# Aromatic rings among acidic loops: a nanobody against a Moraxella protein

The DUF6881 domain-containing protein from Moraxella posed a problem of mixed chemistry. Its binding site interspersed aromatic rings with acidic side chains and exposed backbone, so a partner had to cover nonpolar surface without stranding polar groups. All structures and outcomes here were computed rather than measured, with each change judged by how a predictive model rated the interface.

Target: MRYIKTEWLHDDDDEFPSLYYSSFDDKGDEVQRIEVFTSGKILYADHTNQEGIDETWLYNTTIDDVLGCDDDNDEFINTEISQSEFDKLWQNPNNPKFKP

Starting nanobody: QVQLVESGGGLVQAGGSLRLSCAASGSISSDNIMGWYRQAPGKQRELVAAINSDGNTKYADSVKGRFTISRDNAKNTVYLQMNSLKPGDTAVYYCNLKDISGIRYDRYWGQGTQVTVSS

The predicted pose of the binder on its target:
Amino acid sequence: MRYIKTEWLHDDDDEFPSLYYSSFDDKGDEVQRIEVFTSGKILYADHTNQEGIDETWLYNTTIDDVLGCDDDNDEFINTEISQSEFDKLWQNPNNPKFKP
Amino acid sequence: QVQLVESGGGLVQAGGSLRLSCAASGSISSDNIMGWYRQAPGKQRELVAAINSDGNTKYADSVKGRFTISRDNAKNTVYLQMNSLKPGDTAVYYCNLKDISGIRYDRYWGQGTQVTVSS
Repeated sequence: MRYIKTEWLHDDDDEFPSLYYSSFDDKGDEVQRIEVFTSGKILYADHTNQEGIDETWLYNTTIDDVLGCDDDNDEFINTEISQSEFDKLWQNPNNPKFKP
Repeated sequence: QVQLVESGGGLVQAGGSLRLSCAASGSISSDNIMGWYRQAPGKQRELVAAINSDGNTKYADSVKGRFTISRDNAKNTVYLQMNSLKPGDTAVYYCNLKDISGIRYDRYWGQGTQVTVSS
């Protein structure tokens, strides 16, 4: 498992996320996704929340897609993060999977 | 640049059926999500149904068992079969496309089609 934080440097409001956090299995396939918006809205996806009315999904994104995302004009900043840092964000009460 | 063209709205009596269509034109990736949102007067726009390029679907609880989303990937067209319509389904229905490119996506909206269900 590898964990990538991606900052998207854009001037839009809540149309698009400003931060992505993703986990990838040993094949490089995305298995968890967190989208963070400037308003503070956070959306979560994994294979189990295909049943909800969540506005985000797991896409067919790979770790190579993310790390090879050469943005035009340095729009994206990728940082590999620890499992502990990812899990702190994933295990949030606002995540439908971890509602208290 | 993507354009969405909706069709199939109208007036129908409660218990009736309608089928909405939305065709996407332009350059679209093979990894995309198409769907339908609706907005009734005085309400916030809500997701009705969505389908990804692999055929996986999501539905709002209020429409499960009554509405079926499907797609034709060759035509980049999404369909919403609406059965057992209720007056509460009255809204403007908007087609939506989320076009995936790496980590990011672009969103596109149709102009909307009116669905009116009379009691």

Numbering is sequential along each chain, not an antibody scheme. Every candidate carried swaps in the nanobody and was compared with the template, the best design up to that point.

## CDR1 and the edges of the site

Swapping tyrosine 59 to phenylalanine in CDR2 left performance in silico about level. The tyrosine had only grazed target Ile53, and the phenylalanine grazed Gly52, so the hydroxyl appeared dispensable. The starting design remained the template.

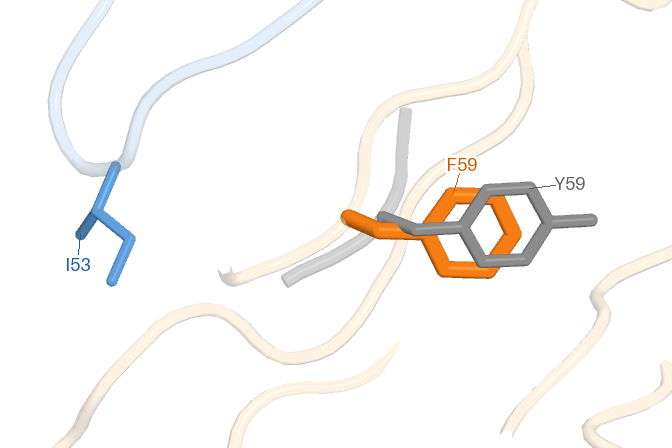
Tyrosine 59 to phenylalanine beside target Ile53, with the old side chain gray, the new one orange and target residues blue. These views use one predicted model apiece and draw its polar contacts as dashes; some don't hold up in repeat predictions, and the text doesn't count them.

A candidate pairing aspartate 31 to glutamate with tyrosine 105 to leucine underperformed in silico. In CDR1, Asp31 had hydrogen-bonded to the backbone of target Asn60, while Tyr105 in CDR3 had rested against target Phe16 and Pro17. No reliable pose emerged, and either the longer acid or the missing ring could have been responsible.

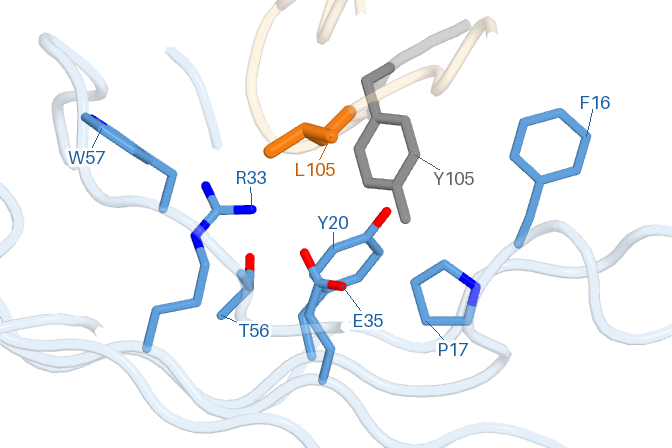
Tyrosine 105 to leucine, with target Phe16, Pro17 and Tyr20.

Isoleucine 33 to tyrosine, in CDR1, also underperformed. The isoleucine had nestled against target Trp57 and Tyr59, and the variant could not be placed with confidence. A large polar ring may have fitted that space poorly.

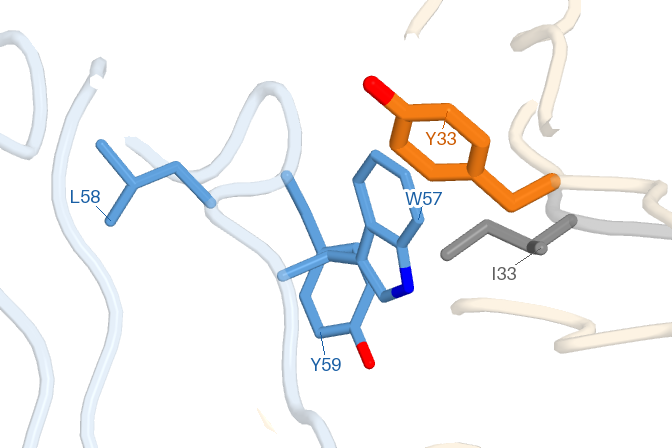
Isoleucine 33 to tyrosine, with target Trp57, Leu58 and Tyr59.

With aspartate 31 to asparagine, the candidate roughly matched the template. The backbone hydrogen bond moved from target Asn60 to Tyr59, while binder Asp54 bonded to Asn60 and binder Ala50 met Trp57. The charge at position 31 thus seemed unnecessary, although the swap was not kept.

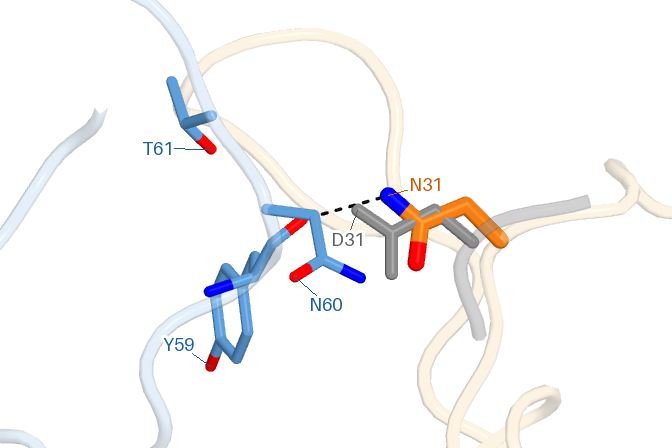
Aspartate 31 to asparagine, with target Tyr59, Asn60 and Thr61.

## CDR3 and the patch around Phe76

Aspartate 31 to lysine, together with isoleucine 103 to phenylalanine, underperformed in silico. Ile103 had lain among target Thr6, Tyr20, Val66 and Phe76, its backbone bonded to Arg33. A ring might have crowded this patch, or lysine might have disturbed the Asn60 contact, but the modelled pose was too uncertain to tell.

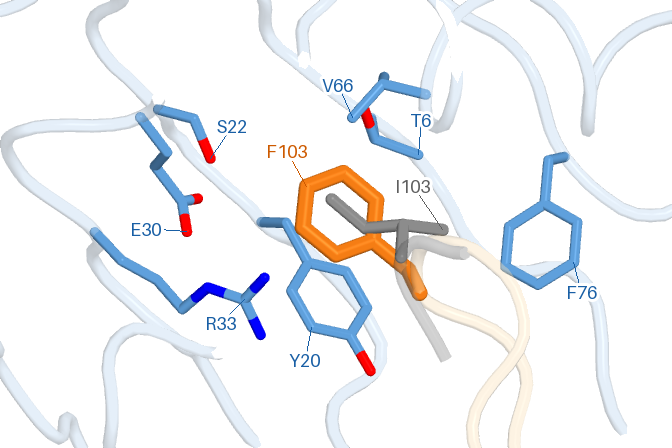
Isoleucine 103 to phenylalanine, with target Thr6, Tyr20, Val66 and Phe76.

Isoleucine 103 to proline outperformed the starting design in silico and became the template. Proline packed against target Tyr20, Cys69 and Phe76, and the backbone hydrogen bond passed from Arg33 to Tyr20. Binder Tyr105 reached target Trp8, and the Ala50 and Asp54 contacts reappeared, though Ile33 left target Tyr59. Because proline restricts the backbone, it may have held CDR3 in a favorable shape while still offering a nonpolar surface.

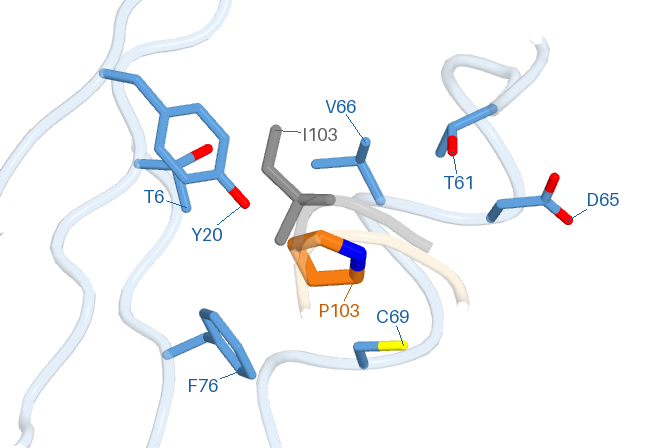
Isoleucine 103 to proline, with target Tyr20, Val66, Cys69 and Phe76.

Combining arginine 104 to histidine with tyrosine 105 to leucine underperformed by a wide margin. Arg104 had lain across target Trp8 and Phe76 and formed a salt bridge with Glu75, while Tyr105 touched Trp8, Phe16, Pro17 and Tyr59. Histidine, shorter and mostly neutral, would struggle to keep that bridge, but without a dependable pose neither swap could be singled out.

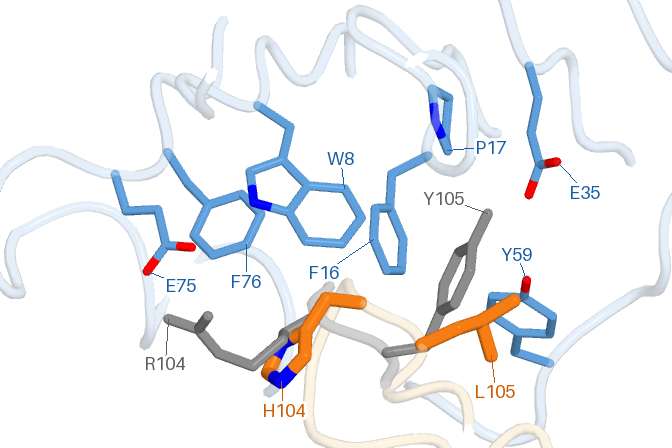
Arginine 104 to histidine and tyrosine 105 to leucine, laid onto the template's pose near target Trp8, Phe16 and Glu75.

## The loops facing Trp57 and Tyr20

The candidate bearing lysine 58 to aspartate and tyrosine 59 to histidine underperformed severely, with no credible pose. In CDR2, Lys58 had packed against target Trp57 and hydrogen-bonded to the Thr56 backbone, whereas binder Tyr59 only brushed Glu51. Replacing a positive charge with a negative one near an acidic loop was the likelier cause, though it was not tested alone.

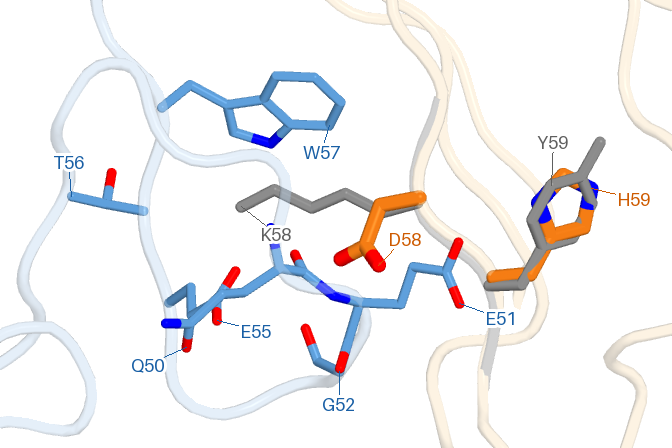
Lysine 58 to aspartate and tyrosine 59 to histidine, laid onto the template's pose near target Glu51, Thr56 and Trp57.

Tyrosine 105 to glutamine underperformed heavily in silico. It removed the ring lying among target Trp8, Phe16, Pro17 and Tyr59, and the model found no convincing arrangement. In this template, a flexible amide apparently could not make up for the lost packing.

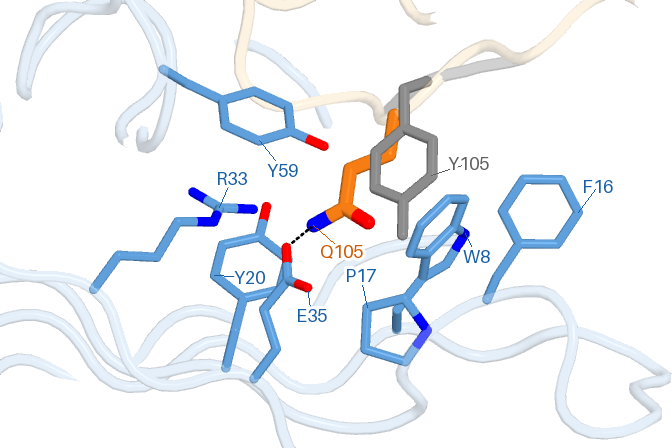
Tyrosine 105 to glutamine, with target Trp8, Phe16, Pro17 and Tyr59.

Proline 103 to glycine with tyrosine 105 to phenylalanine likewise underperformed badly and left the pose unresolved. Glycine gave up both proline's rigidity and the side chain that met target Tyr20, Cys69 and Phe76. Phenylalanine kept a ring but lacked the hydroxyl, and either loss could have mattered.

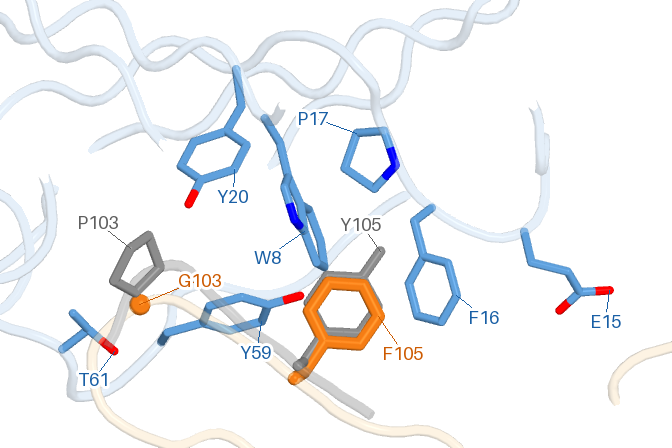
Proline 103 to glycine and tyrosine 105 to phenylalanine, laid onto the template's pose near target Trp8, Phe16 and Tyr20.

Asparagine 56 to aspartate, joined by the reversal of proline 103 to isoleucine, underperformed the template. Position 56 in CDR2 merely skimmed target Trp57 in either form. Isoleucine recovered its contacts with target Val66 and Arg33, but the bond to Tyr20 disappeared, as did binder Tyr105's contact with Trp8. This agreed with the earlier preference for proline, although the added acid may have contributed.

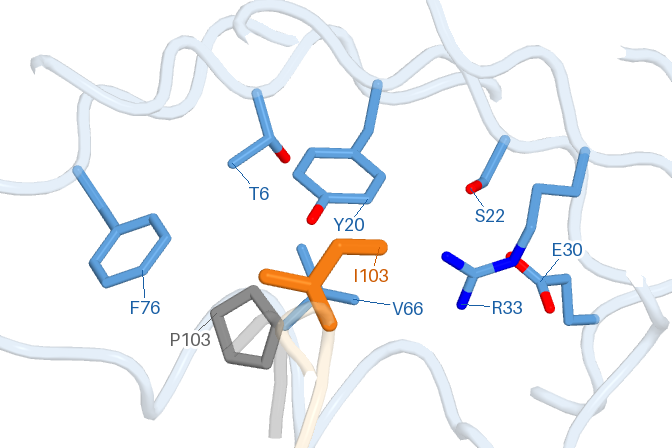
Proline 103 to isoleucine, with target Tyr20, Arg33, Val66 and Phe76.

Threonine 57 to arginine plus glycine 102 to serine underperformed markedly in silico. Binder Thr57 had scarcely reached target Trp57, while the backbone of Gly102 had bonded to target Thr61. Glycine allows bends that serine disfavors, so CDR3 may have been strained, but with no trustworthy pose the bulky arginine remained a suspect too.

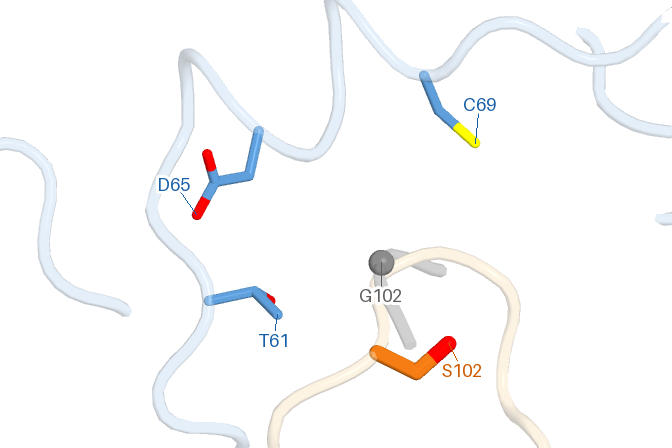
Glycine 102 to serine, with target Thr61, Asp65 and Cys69.

## The Phe16 and Trp57 flanks

Tyrosine 105 to glutamine, this time with arginine 107 to leucine, outperformed the template by a large margin and replaced it. Gln105 stayed against target Trp8 and Phe16 and added hydrogen bonds to Tyr20 and Glu35. Leu107, also in CDR3, settled on target Glu15 and Phe16, which arginine had hardly reached. Binder Arg104 left Trp8, but Asp31 and Ile33 gained packing on target Tyr59, and Lys58 on Ile53.

Since glutamine alone had fared so poorly, its benefit depended on context. Leucine plausibly supplied nonpolar cover for Phe16, letting the amide serve the polar groups nearby. Leucine was never tried alone, so how much glutamine added remained unknown.

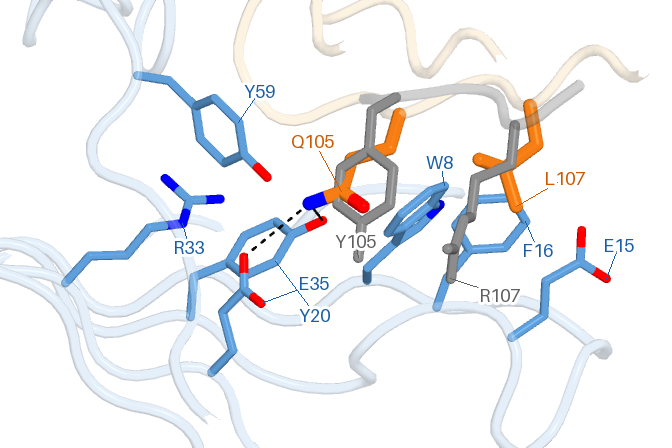
Tyrosine 105 to glutamine and arginine 107 to leucine, with target Glu15, Phe16, Tyr20 and Glu35.

Isoleucine 33 to phenylalanine with tyrosine 59 to histidine underperformed this template. Phe33 still met target Trp57 and Tyr59, and His59 stayed peripheral. Binder Lys64 gained a salt bridge to target Glu51, but Lys58 lost its hold on Gln50 and the Gly52 backbone, and Asp31 slipped off target Tyr59. The larger ring may have displaced its neighbors, although histidine could not be excluded as the cause.

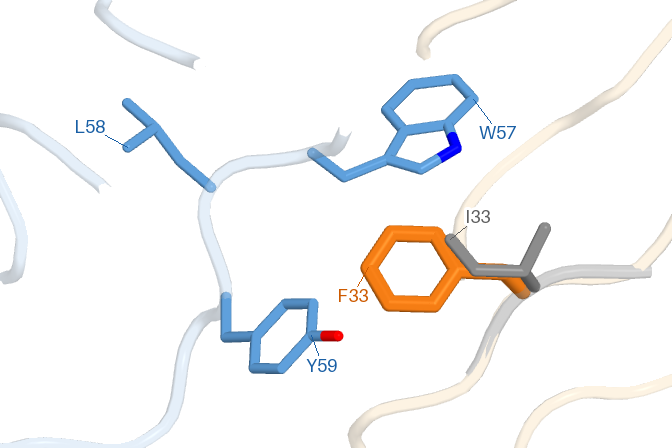
Isoleucine 33 to phenylalanine, with target Trp57, Leu58 and Tyr59.

A candidate with asparagine 52 to serine and leucine 107 to glycine underperformed steeply in silico and lacked a reliable pose. Asn52 in CDR2 had leaned on target Trp57, and Leu107 on Glu15 and Phe16. Shrinking both probably removed support from separate flanks of the site.

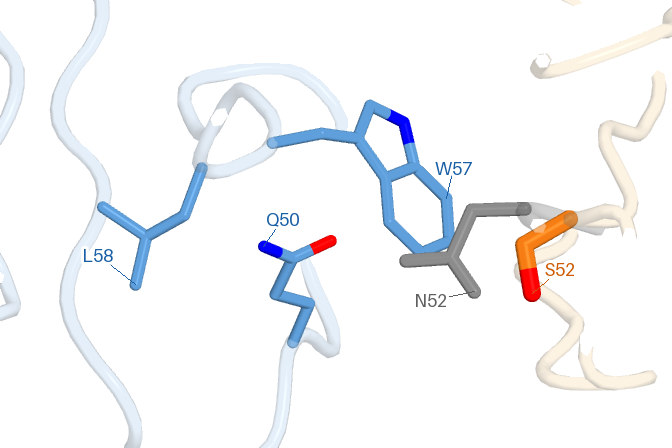
Asparagine 52 to serine, with target Gln50, Trp57 and Leu58.

Aspartate 31 to phenylalanine with lysine 58 to tyrosine greatly underperformed. Lys58 had run along target Gln50 through Ile53 and Trp57, bonding to the backbones of Gly52, Glu55 and Thr56, while Asp31 bonded to that of Asn60. Rigid rings were unlikely to reproduce these bonds, though the uncertain pose left each swap's share unknown.

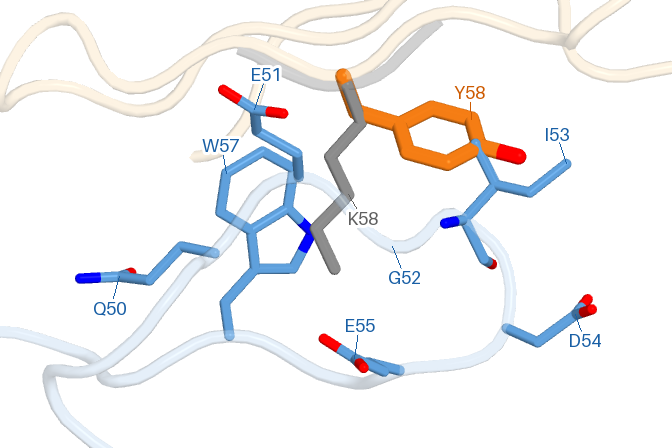
Aspartate 31 to phenylalanine and lysine 58 to tyrosine, laid onto the template's pose near target Gly52, Glu55 and Trp57.

## What the site asked of a binder

The best design carried isoleucine 103 to proline, tyrosine 105 to glutamine and arginine 107 to leucine. It far outperformed the starting nanobody in silico, although its predicted interface was only moderately confident.

Final nanobody: QVQLVESGGGLVQAGGSLRLSCAASGSISSDNIMGWYRQAPGKQRELVAAINSDGNTKYADSVKGRFTISRDNAKNTVYLQMNSLKPGDTAVYYCNLKDISGPRQDLYWGQGTQVTVSS

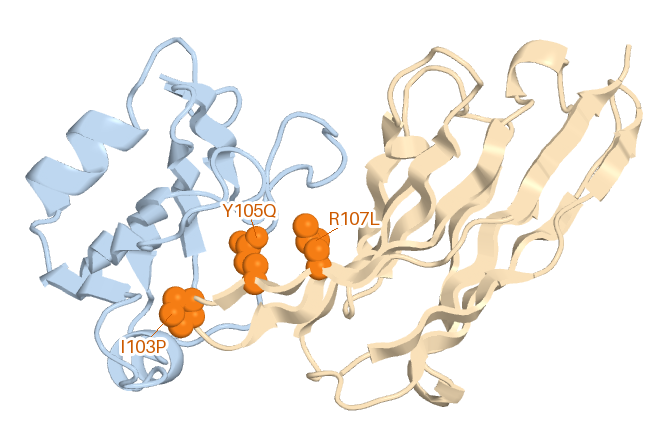
The final complex, with the target pale blue, the binder pale orange and the changed side chains as orange spheres.

In CDR3, the predictions favored a compact, rigid proline at 103 against target Tyr20, Cys69 and Phe76. They also favored an amide at 105 for target Tyr20 and Glu35, provided a nonpolar leucine at 107 covered Phe16. Arg104 supplied a long cation for target Glu75.

On the other flank, the modelled interface relied on binder Lys58 bonding to the target's loop backbone, a short polar residue at 31, and an aliphatic one at 33. Binder Ala50, Asn52 and Ile100 completed the cover of target Trp57 and Tyr59.

The predictions argued against rings at 33 and against glutamine at 105 on its own. More tentatively, since these swaps came in pairs, they discouraged replacing Lys58, Gly102 or Arg104, enlarging position 31, or reducing 103 or 107 to glycine.